The target is an NAD(P)-binding domain-containing protein from Actinomyces radicidentis.

Target sequence: MKLVVIGATGATGRRVVTQALERGDEVTAYVRSLYKMEDLVGTEGLRVIPGVAEDAERMTTTMEGADAVVVALGPAQTPATFLRCDLMQHALPAIRTAMVRAGVRRLVVLSAWGVGETARAASLPLRIGFATLMRAVYTDHEAAEAPLRAADDVDLTTVHPVMLTDDAEEAPVEVVPFEELAPITRPEQVSRGAVATALLDAAHDPRTIGQRLVVHPAR

Starting minibinder sequence: DDDDDEEEMKELQKEFRKVTEEFLRKLKERGDFSAKFMKKFAYLFRRIIRAFDDNDPEGVRKLLKQLRKFLDDGGDDDDDSIAKIFAID

Structure prediction before any mutation:
């Protein structure tokens, strides 16, 4: 598959790139800061293109001939992000514009469990956390993602992991459509490696189009 | 007795929201918290959610008191900052 990865320098996005290459995919990593990918430059099957997620013209050229776009953007991991976040509201419209211009329909977006309707599976104490601590980030995601769901020019999957961890231990995960999700009442974590796998599996599986996929620890 | 437990848990949920909103207010005023502060906050937050799930109002009340005192004291001194506690990539 020919993949374009937006947010490729982030912790999950970098894992998406390396796992995609291991699967034999061709990867174009679209990155704001080329120096963060310098250790991977020259890797067979990998092209690294510098640019910002608001540059629809450059992204259009980058996406030409691609089979799918994977978005693994995340806000800066600072306390200020709890107060205000508009990253996805600026990025996703430009990405959609570029995809339409390039003739690419397949879009997989890293979201989070608690965004939009996925919050309904959470207990009320967890939803308090979503509505207070994560309000800025989750509101940004939903505001950006909802128009894409309503659109008929993208084939969207959103992937909603529970809390992410960098732990090296690979615990089994389940990836389920939100409609099949049992309530979650405790804090749970999944590795960024497992989430990268879920994003790539979704990109390779057209049956996931239109789905909100939740990633949580296996039972 | 089930009605009393349900009423108590509803009041504790309101207190939990108030404490988390107080955290956000303090963050807005200060601009940042130390890495040690944020780790302790996340630890207490997760334990409160677990106590709610265990249907343990005494545990919730005790942990909420600890969290409020922690917020009022401004936490421990520490030069480091951390943002990964609730981060999304």
């Amino acid at each position: 598959m020919k993949l374009v990865v937006i947010g490729a320098t982030g912790a999950t996005g970098r894992r998406v790139v390396t796992q995609a290459l291991e699967r034999g995919d061709e990867v174009t990593a679209y990155v704001r800061s080329l120096y963060k990918m310098e250790d991977l430059v020259g890797t067979e099957g990998l092209r690294v293109i510098p640019g910002v997620a608001e540059d629809a013209e450059r992204m259009t050229t980058t996406m030409e001939g691609a089979d799918a776009v994977v978005v693994a953007l995340g806000p800066a991991q600072t306390p200020a992000t709890f107060l205000r976040c508009d990253l996805m509201q600026h990025a996703l419209p430009a990405i959609r514009t570029a995809m339409v211009r390039a003739g690419v329909r397949r879009l997989v977006v890293l979201s989070a469990w608690g965004v939009g309707e996925t919050a309904r599976a959470a207990s009320l104490p967890l939803r308090i956390g979503f509505a207070t601590l994560m309000r800025a980030v989750y509101t940004d995601h939903e505001a950006a993602e909802a128009p894409l769901r309503a659109a008929d020019d993208v084939d969207l999957t959103t992937v909603h992991p529970v809390m992410l961890t960098d732990d090296a231990e690979e615990a089994p995960v389940e990836v389920v459509p939100f409609e099949e999700l049992a309530p979650i009442t405790r804090p749970e974590q999944v590795s960024r490696g497992a989430v990268a796998t879920a994003l790539l599996d979704a990109a390779h599986d057209p049956r996931t189009i239109g789905q909100r996929l939740v990633v949580h620890p296996a039972r | 007795d089930d009605d009393d437990d349900e009423e108590e848990m509803k009041e504790l949920q309101k207190e939990f929201r108030k404490v988390t909103e107080e955290f956000l207010r303090k963050l807005k005023e200060r601009g940042d918290f130390s890495a040690k502060f944020m780790k302790k906050f996340a630890y207490l937050f997760r334990r409160i959610i677990r106590a709610f799930d265990d249907n343990d109002p005494e545990g919730v009340r005790k942990l909420l008191k600890q969290l409020r005192k922690f917020l009022d004291d401004g936490g421990d001194d520490d030069d480091d900052s951390i943002a990964k506690i609730f981060a999304i990539d």

Every structure and binding outcome here is a computational prediction, and none comes from an assay.

## Mutant 1: Phe16Leu + Ala35Gln

The binder's Phe16 lies in helix 1 and Ala35 in helix 2. Neither has assignable contacts, since the starting design cannot be placed reliably on the target.

The pair is predicted to strengthen binding greatly, and this mutant becomes the template, the design on which further mutations are made. Leu16 packs against the target's Pro125 and Ile128, while Gln35 makes no lasting contact. Leucine may fit this nonpolar patch better than a rigid ring, though the two mutations are not tested separately.

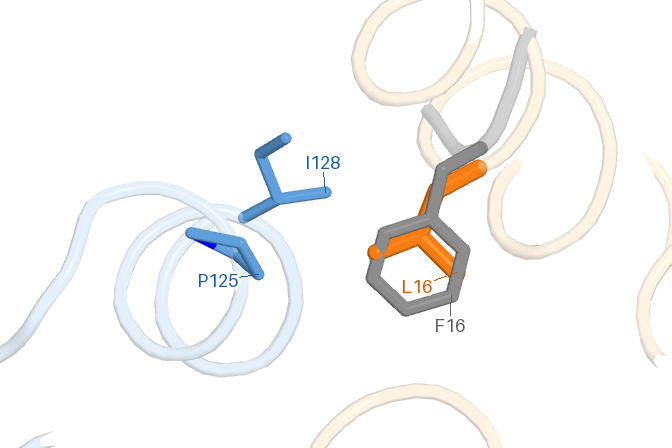
Phe16Leu beside the target's Pro125 and Ile128, with the old side chain gray, the new one orange and target residues blue. Only one of the repeated predictions is pictured each time, with dashes for its possible hydrogen bonds; some don't hold up in repeat predictions, and the text doesn't count them.

## Mutant 2: Phe41Val + Phe52Met

In binder helix 2, Phe41 rests on the target's Leu133 and Phe52 on its Pro125.

Predicted affinity falls steeply, and the template stays. The mutant has no dependable docking position. Both replacements are hydrophobic, which suggests that size or shape matters at one or both sites.

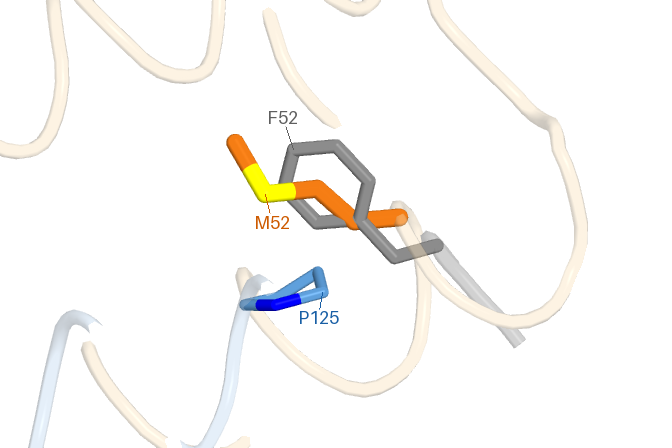
Phe52Met near the target's Pro125.

## Mutant 3: Leu16Ser + Asp54Asn

Leu16 covers the target's Pro125 and Ile128, and Asp54, in helix 2, forms a salt bridge with its Arg186.

These mutations are predicted to weaken binding severely and are dropped. The model cannot settle on a placement. Serine is too small and polar to replace leucine's packing, and asparagine lacks the charge for a salt bridge, so either could be responsible.

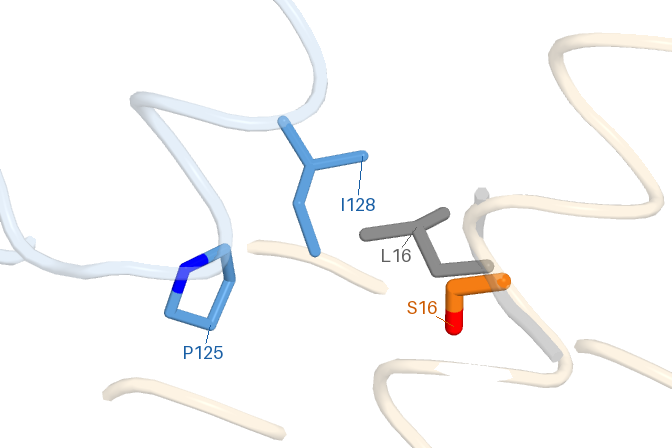
Leu16Ser, laid onto the template's pose, with the target's Pro125 and Ile128.

## Mutant 4: Lys39Asn

Lys39, in helix 2, has no persistent contact with the target.

Predicted affinity rises, making this the new template. Asn39 makes no steady contact either, but the binder's Arg50 now packs on the target's Pro187. The benefit is presumably indirect, and the contacts do not reveal its cause.

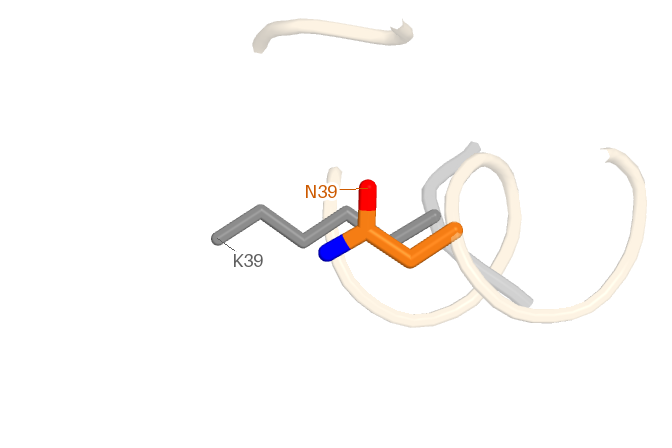
Lys39Asn, with no target residue near enough to draw.

## Mutant 5: Glu21His + Ser81Leu + Lys84Asn + Asp89Glu

Glu21, in helix 1, touches the target's Thr132 and pairs with its Arg135. In the binder's tail, Ser81 grazes the target's Gln77, and Lys84 sits near the like-charged Arg192. Asp89 forms a salt bridge with that arginine, packs on the target's Ala11 and Thr12, and hydrogen-bonds to Thr12.

The set is predicted to weaken binding and is not kept. His21 retains only Thr132, Leu81 has no steady partner, and Asn84 brushes the target's Gln77 and Met163. Glu89 shifts to the target's Gly10, Gly74 and Ala11 backbone. The lost salt bridges may outweigh the relief of repulsion at position 84.

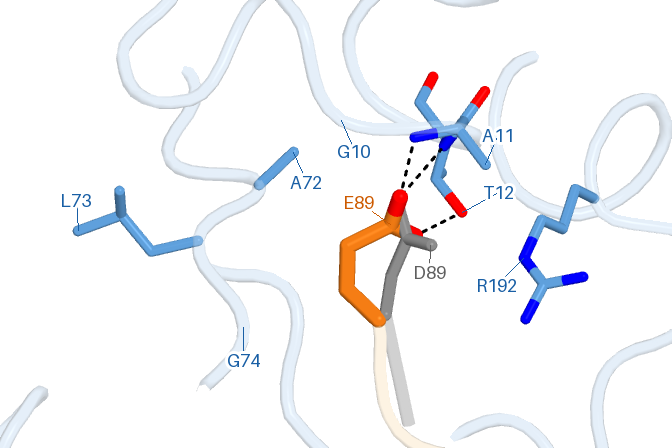
Asp89Glu among target residues including Gly10, Ala11, Thr12, Gly74 and Arg192.

## Mutant 6: Phe52Ser

The ring of the binder's Phe52 lies against the target's Pro125.

This single mutation brings a large fall in predicted affinity, so Phe52 stays. Serine scarcely reaches the proline. Aromatic rings pack well against proline, and losing that fit could also explain mutant 2.

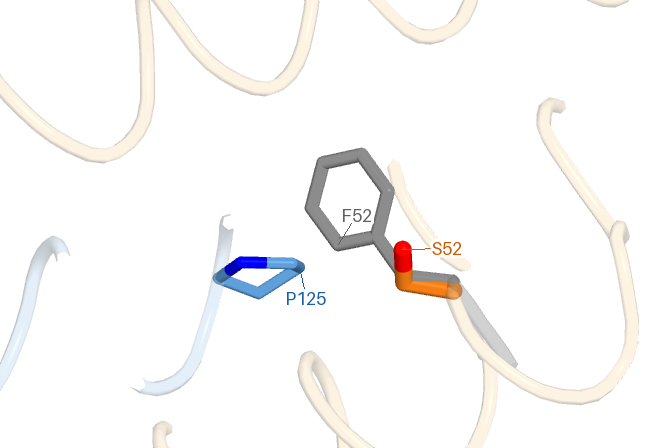
Phe52Ser next to the target's Pro125.

## Mutant 7: Met38Leu + Ala42Met

Within helix 2, Met38 touches the target's Phe82, while Ala42 has no stable contact.

Together they are predicted to strengthen binding, and both enter the template. Leu38 meets the target's Pro79 as well as Phe82, and Met42 reaches its Leu133. The added nonpolar packing seems to outweigh contacts lost elsewhere, between binder Leu27 and target Pro79 and between binder Phe86 and target Gly129 and Phe130.

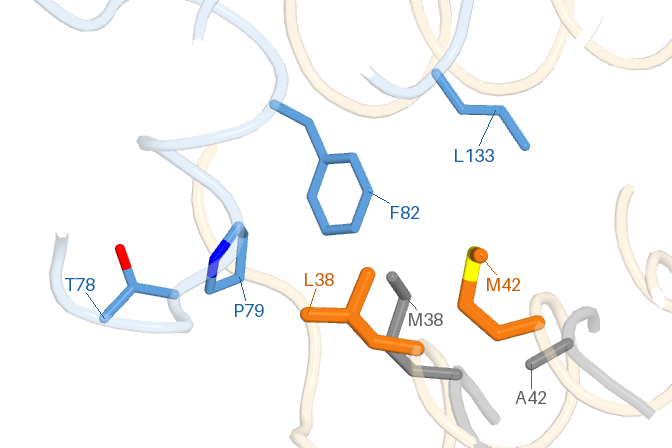
Met38Leu and Ala42Met with the target's Thr78, Pro79, Phe82 and Leu133.

## Mutant 8: Leu38Ala + Phe45Thr

Leu38 contacts the target's Pro79 and Phe82. Phe45, also in helix 2, lies over its Gly129 and Leu133.

Predicted affinity is about unchanged, and the template stands. Ala38 keeps Phe82 and Thr45 keeps Leu133. Meanwhile, the binder's Leu27 and Gln35 pick up the target's Pro79, and Gln35 also meets its Thr78. These neighbors may compensate for the smaller side chains.

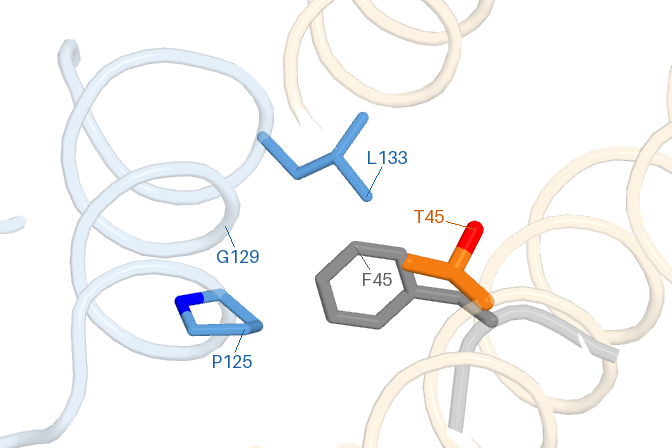
Phe45Thr with the target's Pro125, Gly129 and Leu133.

## Mutant 9: Thr20Asn

Thr20, in helix 1, hydrogen-bonds to the target's Thr132 and packs against Thr132 and Leu133.

Asparagine is predicted to weaken binding, so threonine remains. The contacts do not explain why: Asn20 keeps the same ones, and the binder's Glu21 even gains packing on the target's Thr132 and a salt bridge to its Arg135. Threonine's methyl group may simply suit this partly nonpolar site better than an amide does.

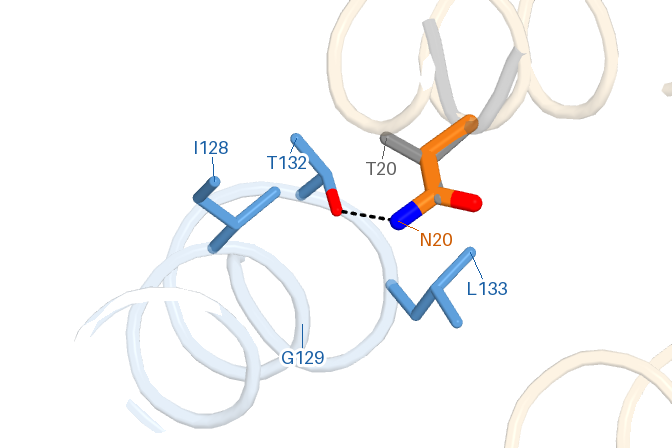
Thr20Asn with the target's Ile128, Gly129, Thr132 and Leu133.

## Mutant 10: Gln13Tyr + Arg46Asn + Ile88Gln + Asp89Trp

Gln13, in helix 1, touches the target's Leu124, and Arg46, in helix 2, lies on its Met163 and Pro187. In the tail, Ile88 skims the target's Gln77 and Asp89 pairs with its Arg192.

Predicted affinity rises, and all four mutations are carried forward. Tyr13 spans Leu124 and the target's Pro125, Asn46 keeps Pro187, and Gln88 lightly touches the target's Leu164 and Arg192. Trp89 exchanges the salt bridge for packing on the target's Met134 and Met163. Elsewhere, binder Leu27 gains target Pro79, and binder Arg50 gains target Arg186. The new rings plausibly help by covering nonpolar surface, but no single mutation can be credited.

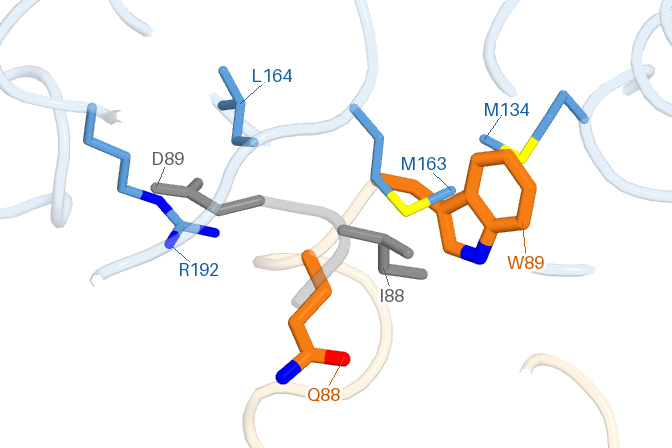
Asp89Trp and Ile88Gln with the target's Met134, Met163, Leu164 and Arg192, the old binder laid onto the new pose.

## Mutant 11: Leu27Lys + Asp53Leu

Leu27, in helix 1, nestles against the target's Pro79, Phe82 and Leu83. Asp53, in helix 2, packs on its Thr185 and Arg186, with a hydrogen bond to the first and a salt bridge to the second.

The pair is predicted to weaken binding sharply and is discarded. The binder shifts, leaving Lys27 without steady contact and Leu53 on the target's Leu133 and Met163. Binder Leu16 loses its packing, and Thr20 its hydrogen bond. Lysine's charge probably suits the hydrophobic patch poorly, although Leu53 may also favor the displaced position.

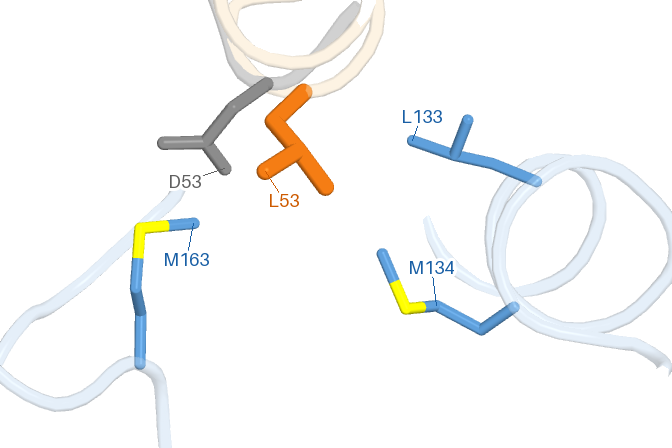
Asp53Leu with the target's Leu133, Met134 and Met163, the old binder laid onto the new pose.

## Mutant 12: Tyr13Leu + Arg50Asn

Tyr13 covers the target's Leu124 and Pro125. Arg50, in helix 2, packs on its Arg186 and Pro187, bringing like charges together.

Predicted affinity holds roughly level, and the template is retained. Leu13 keeps tyrosine's partners and adds the target's Ile128, so a ring seems optional here. Asn50 replaces the repulsion with a hydrogen bond to Arg186 but loses Pro187, perhaps an even trade.

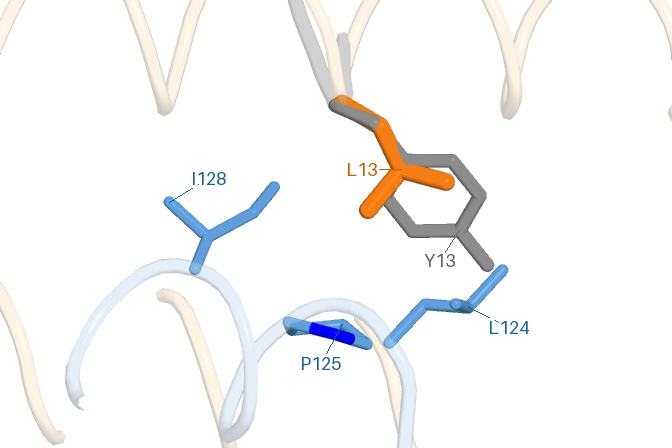
Tyr13Leu with the target's Leu124, Pro125 and Ile128.

## Mutant 13: Asp53Ala + Phe86Leu

Asp53 makes its polar bonds to the target's Thr185 and Arg186, while Phe86, in the tail, rests on its Gln77 and Phe82.

Little change in binding is predicted, and neither mutation is adopted. Ala53 still packs on both partners, but Leu86 has no lasting contact. Binder Arg50 also loses target Arg186, and Trp89 loses target Met163. Asp53's polar bonds thus appear dispensable, perhaps because water competes for them. Their loss alone is unlikely to explain mutant 11.

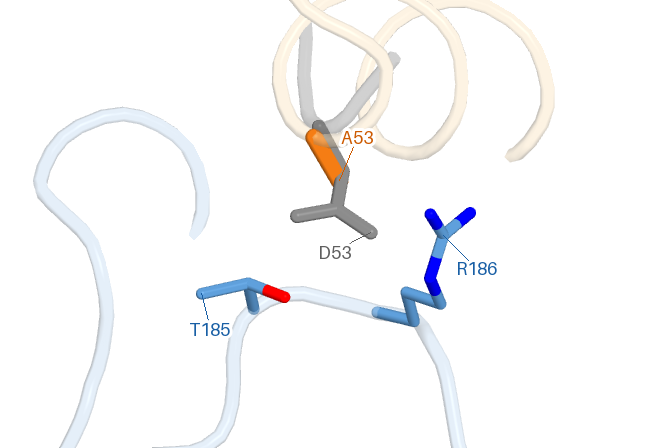
Asp53Ala beside the target's Thr185 and Arg186.

## Mutant 14: Gly31Glu + Phe52Trp

Gly31, in the loop after helix 1, has no steady target contact. Phe52 sits on the target's Pro125.

Predicted affinity drops a long way, so the template stays. Glu31 finds no partner, and Trp52 still meets Pro125. Other contacts rearrange: binder Tyr13 and Thr20 gain target Ile128 but lose Pro125 and Leu133 respectively, and binder Phe33 replaces Leu27 on target Pro79. Taken with the methionine and serine mutants, this suggests that position 52 needs phenylalanine's particular shape, though Glu31 may contribute.

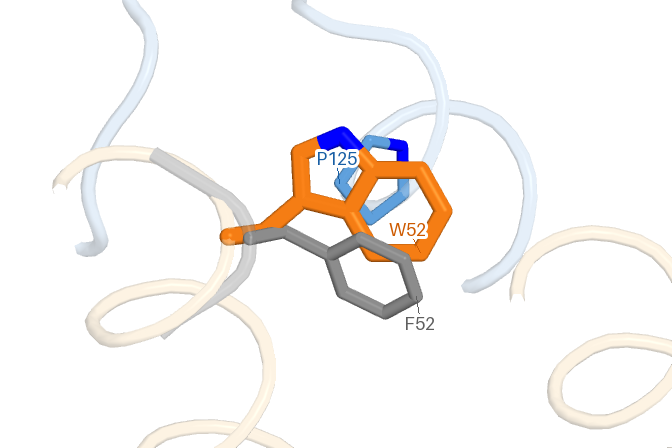
Phe52Trp against the target's Pro125.

## Mutant 15: Gly31Tyr + Phe86Tyr

The binder's Gly31 lacks a regular partner, and Phe86 contacts the target's Gln77 and Phe82.

Predicted affinity stays much the same, as does the template. Tyr31 reaches the target's Ala80, whereas Tyr86 only grazes its Gln77 and Gln189. Binder Gln88 takes over target Met163 from Trp89. Both mutated loop positions seem to allow some variation.

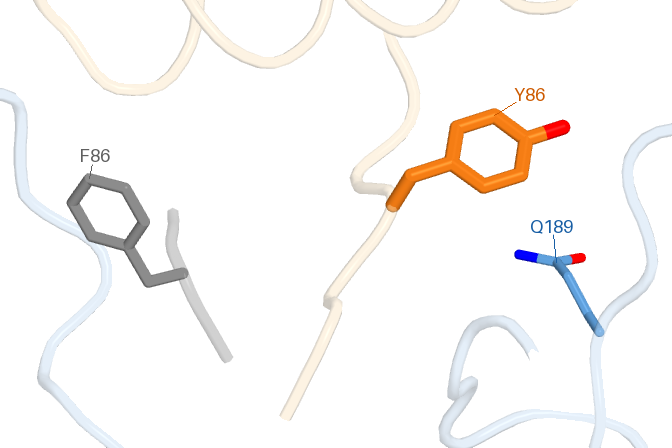
Phe86Tyr near the target's Gln189, the old binder laid onto the new pose.

## Mutant 16: Glu21Asp + Leu24Phe + Ile49Lys + Trp89Tyr

In helix 1, Glu21 skims the target's Thr132, and Leu24 packs on its Leu83 and Thr132. Ile49, in helix 2, fits against the target's Pro125, Leu126 and Pro187, and Trp89 lies on its Met134 and Met163.

The combination is predicted to weaken binding and is set aside. The binder docks differently, with Phe24 on the target's Leu126, Gly129, Met163 and Pro187, and Lys49 on its Phe82 and Leu83. Asp21 and Tyr89 make no steady contact. A charge at position 49 or extra bulk at 24 may disfavor the original arrangement.

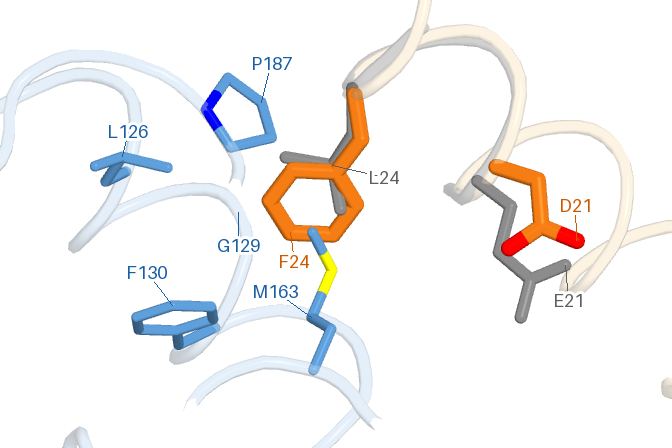
Leu24Phe and Glu21Asp with the target's Leu126, Gly129, Phe130, Met163 and Pro187, the old binder laid onto the new pose.

## Mutant 17: Tyr13Trp + Asp32Glu

Tyr13 spans the target's Leu124 and Pro125, and Asp32, in the loop after helix 1, just reaches its Pro79.

Predicted affinity falls, and the mutations are not kept. Glu32 makes the same faint contact, while Trp13 keeps Leu124 but loses Pro125. Tyrosine and leucine both reach that proline, so tryptophan's poorer fit is a likely, though unisolated, cause.

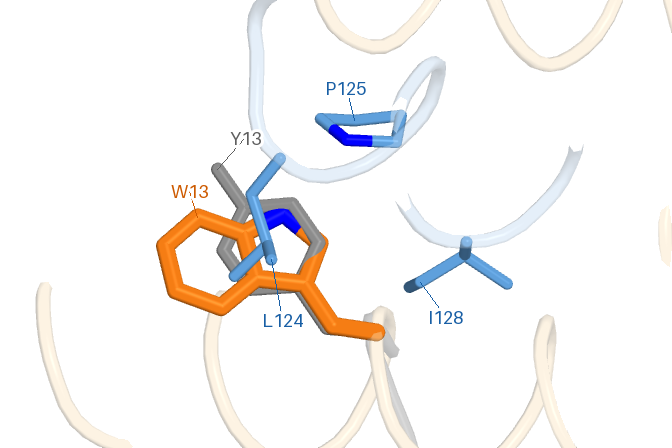
Tyr13Trp with the target's Leu124, Pro125 and Ile128.

## The final design

The best design is mutant 10, which has a confidently modelled interface and is predicted to bind far more strongly than the start. It carries Gln13Tyr + Phe16Leu + Ala35Gln + Met38Leu + Lys39Asn + Ala42Met + Arg46Asn + Ile88Gln + Asp89Trp.

Final sequence: DDDDDEEEMKELYKELRKVTEEFLRKLKERGDFSQKFLNKFMYLFNRIIRAFDDNDPEGVRKLLKQLRKFLDDGGDDDDDSIAKIFAQW

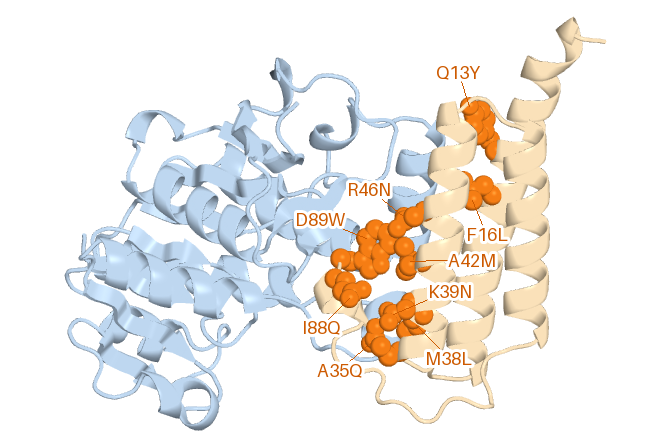
The final complex, with the target pale blue, the binder pale orange and side chains that differ from the start as orange spheres.

## What the target wants

The predictions favor close nonpolar packing on the target's helical surface from Leu124 to Leu133. Around its Pro125, they favor binder Phe52, Leu16, Ile49 and tyrosine or leucine at 13. The target's Leu133 takes hydrophobic side chains such as binder Phe23, Phe41 and Met42, with Thr20 hydrogen-bonding to the neighboring Thr132. Binder Leu24 and Leu27 cover the patch formed by the target's Pro79, Phe82 and Leu83.

At the edges, the favored design pairs binder Asp54 with target Arg186 and lays Trp89 on the target's Met134 and Met163, though neither contact is tested alone. Binder positions 38, 45, 50, 53 and 86 tolerate at least some substitutions.

The clearest mutations to avoid are Phe52Ser and Thr20Asn, each predicted to weaken binding by itself. Evidence from combined mutations also argues against lysine at 27 or 49, serine at 16, methionine at 52, and oversized rings at 13, 24 or 52.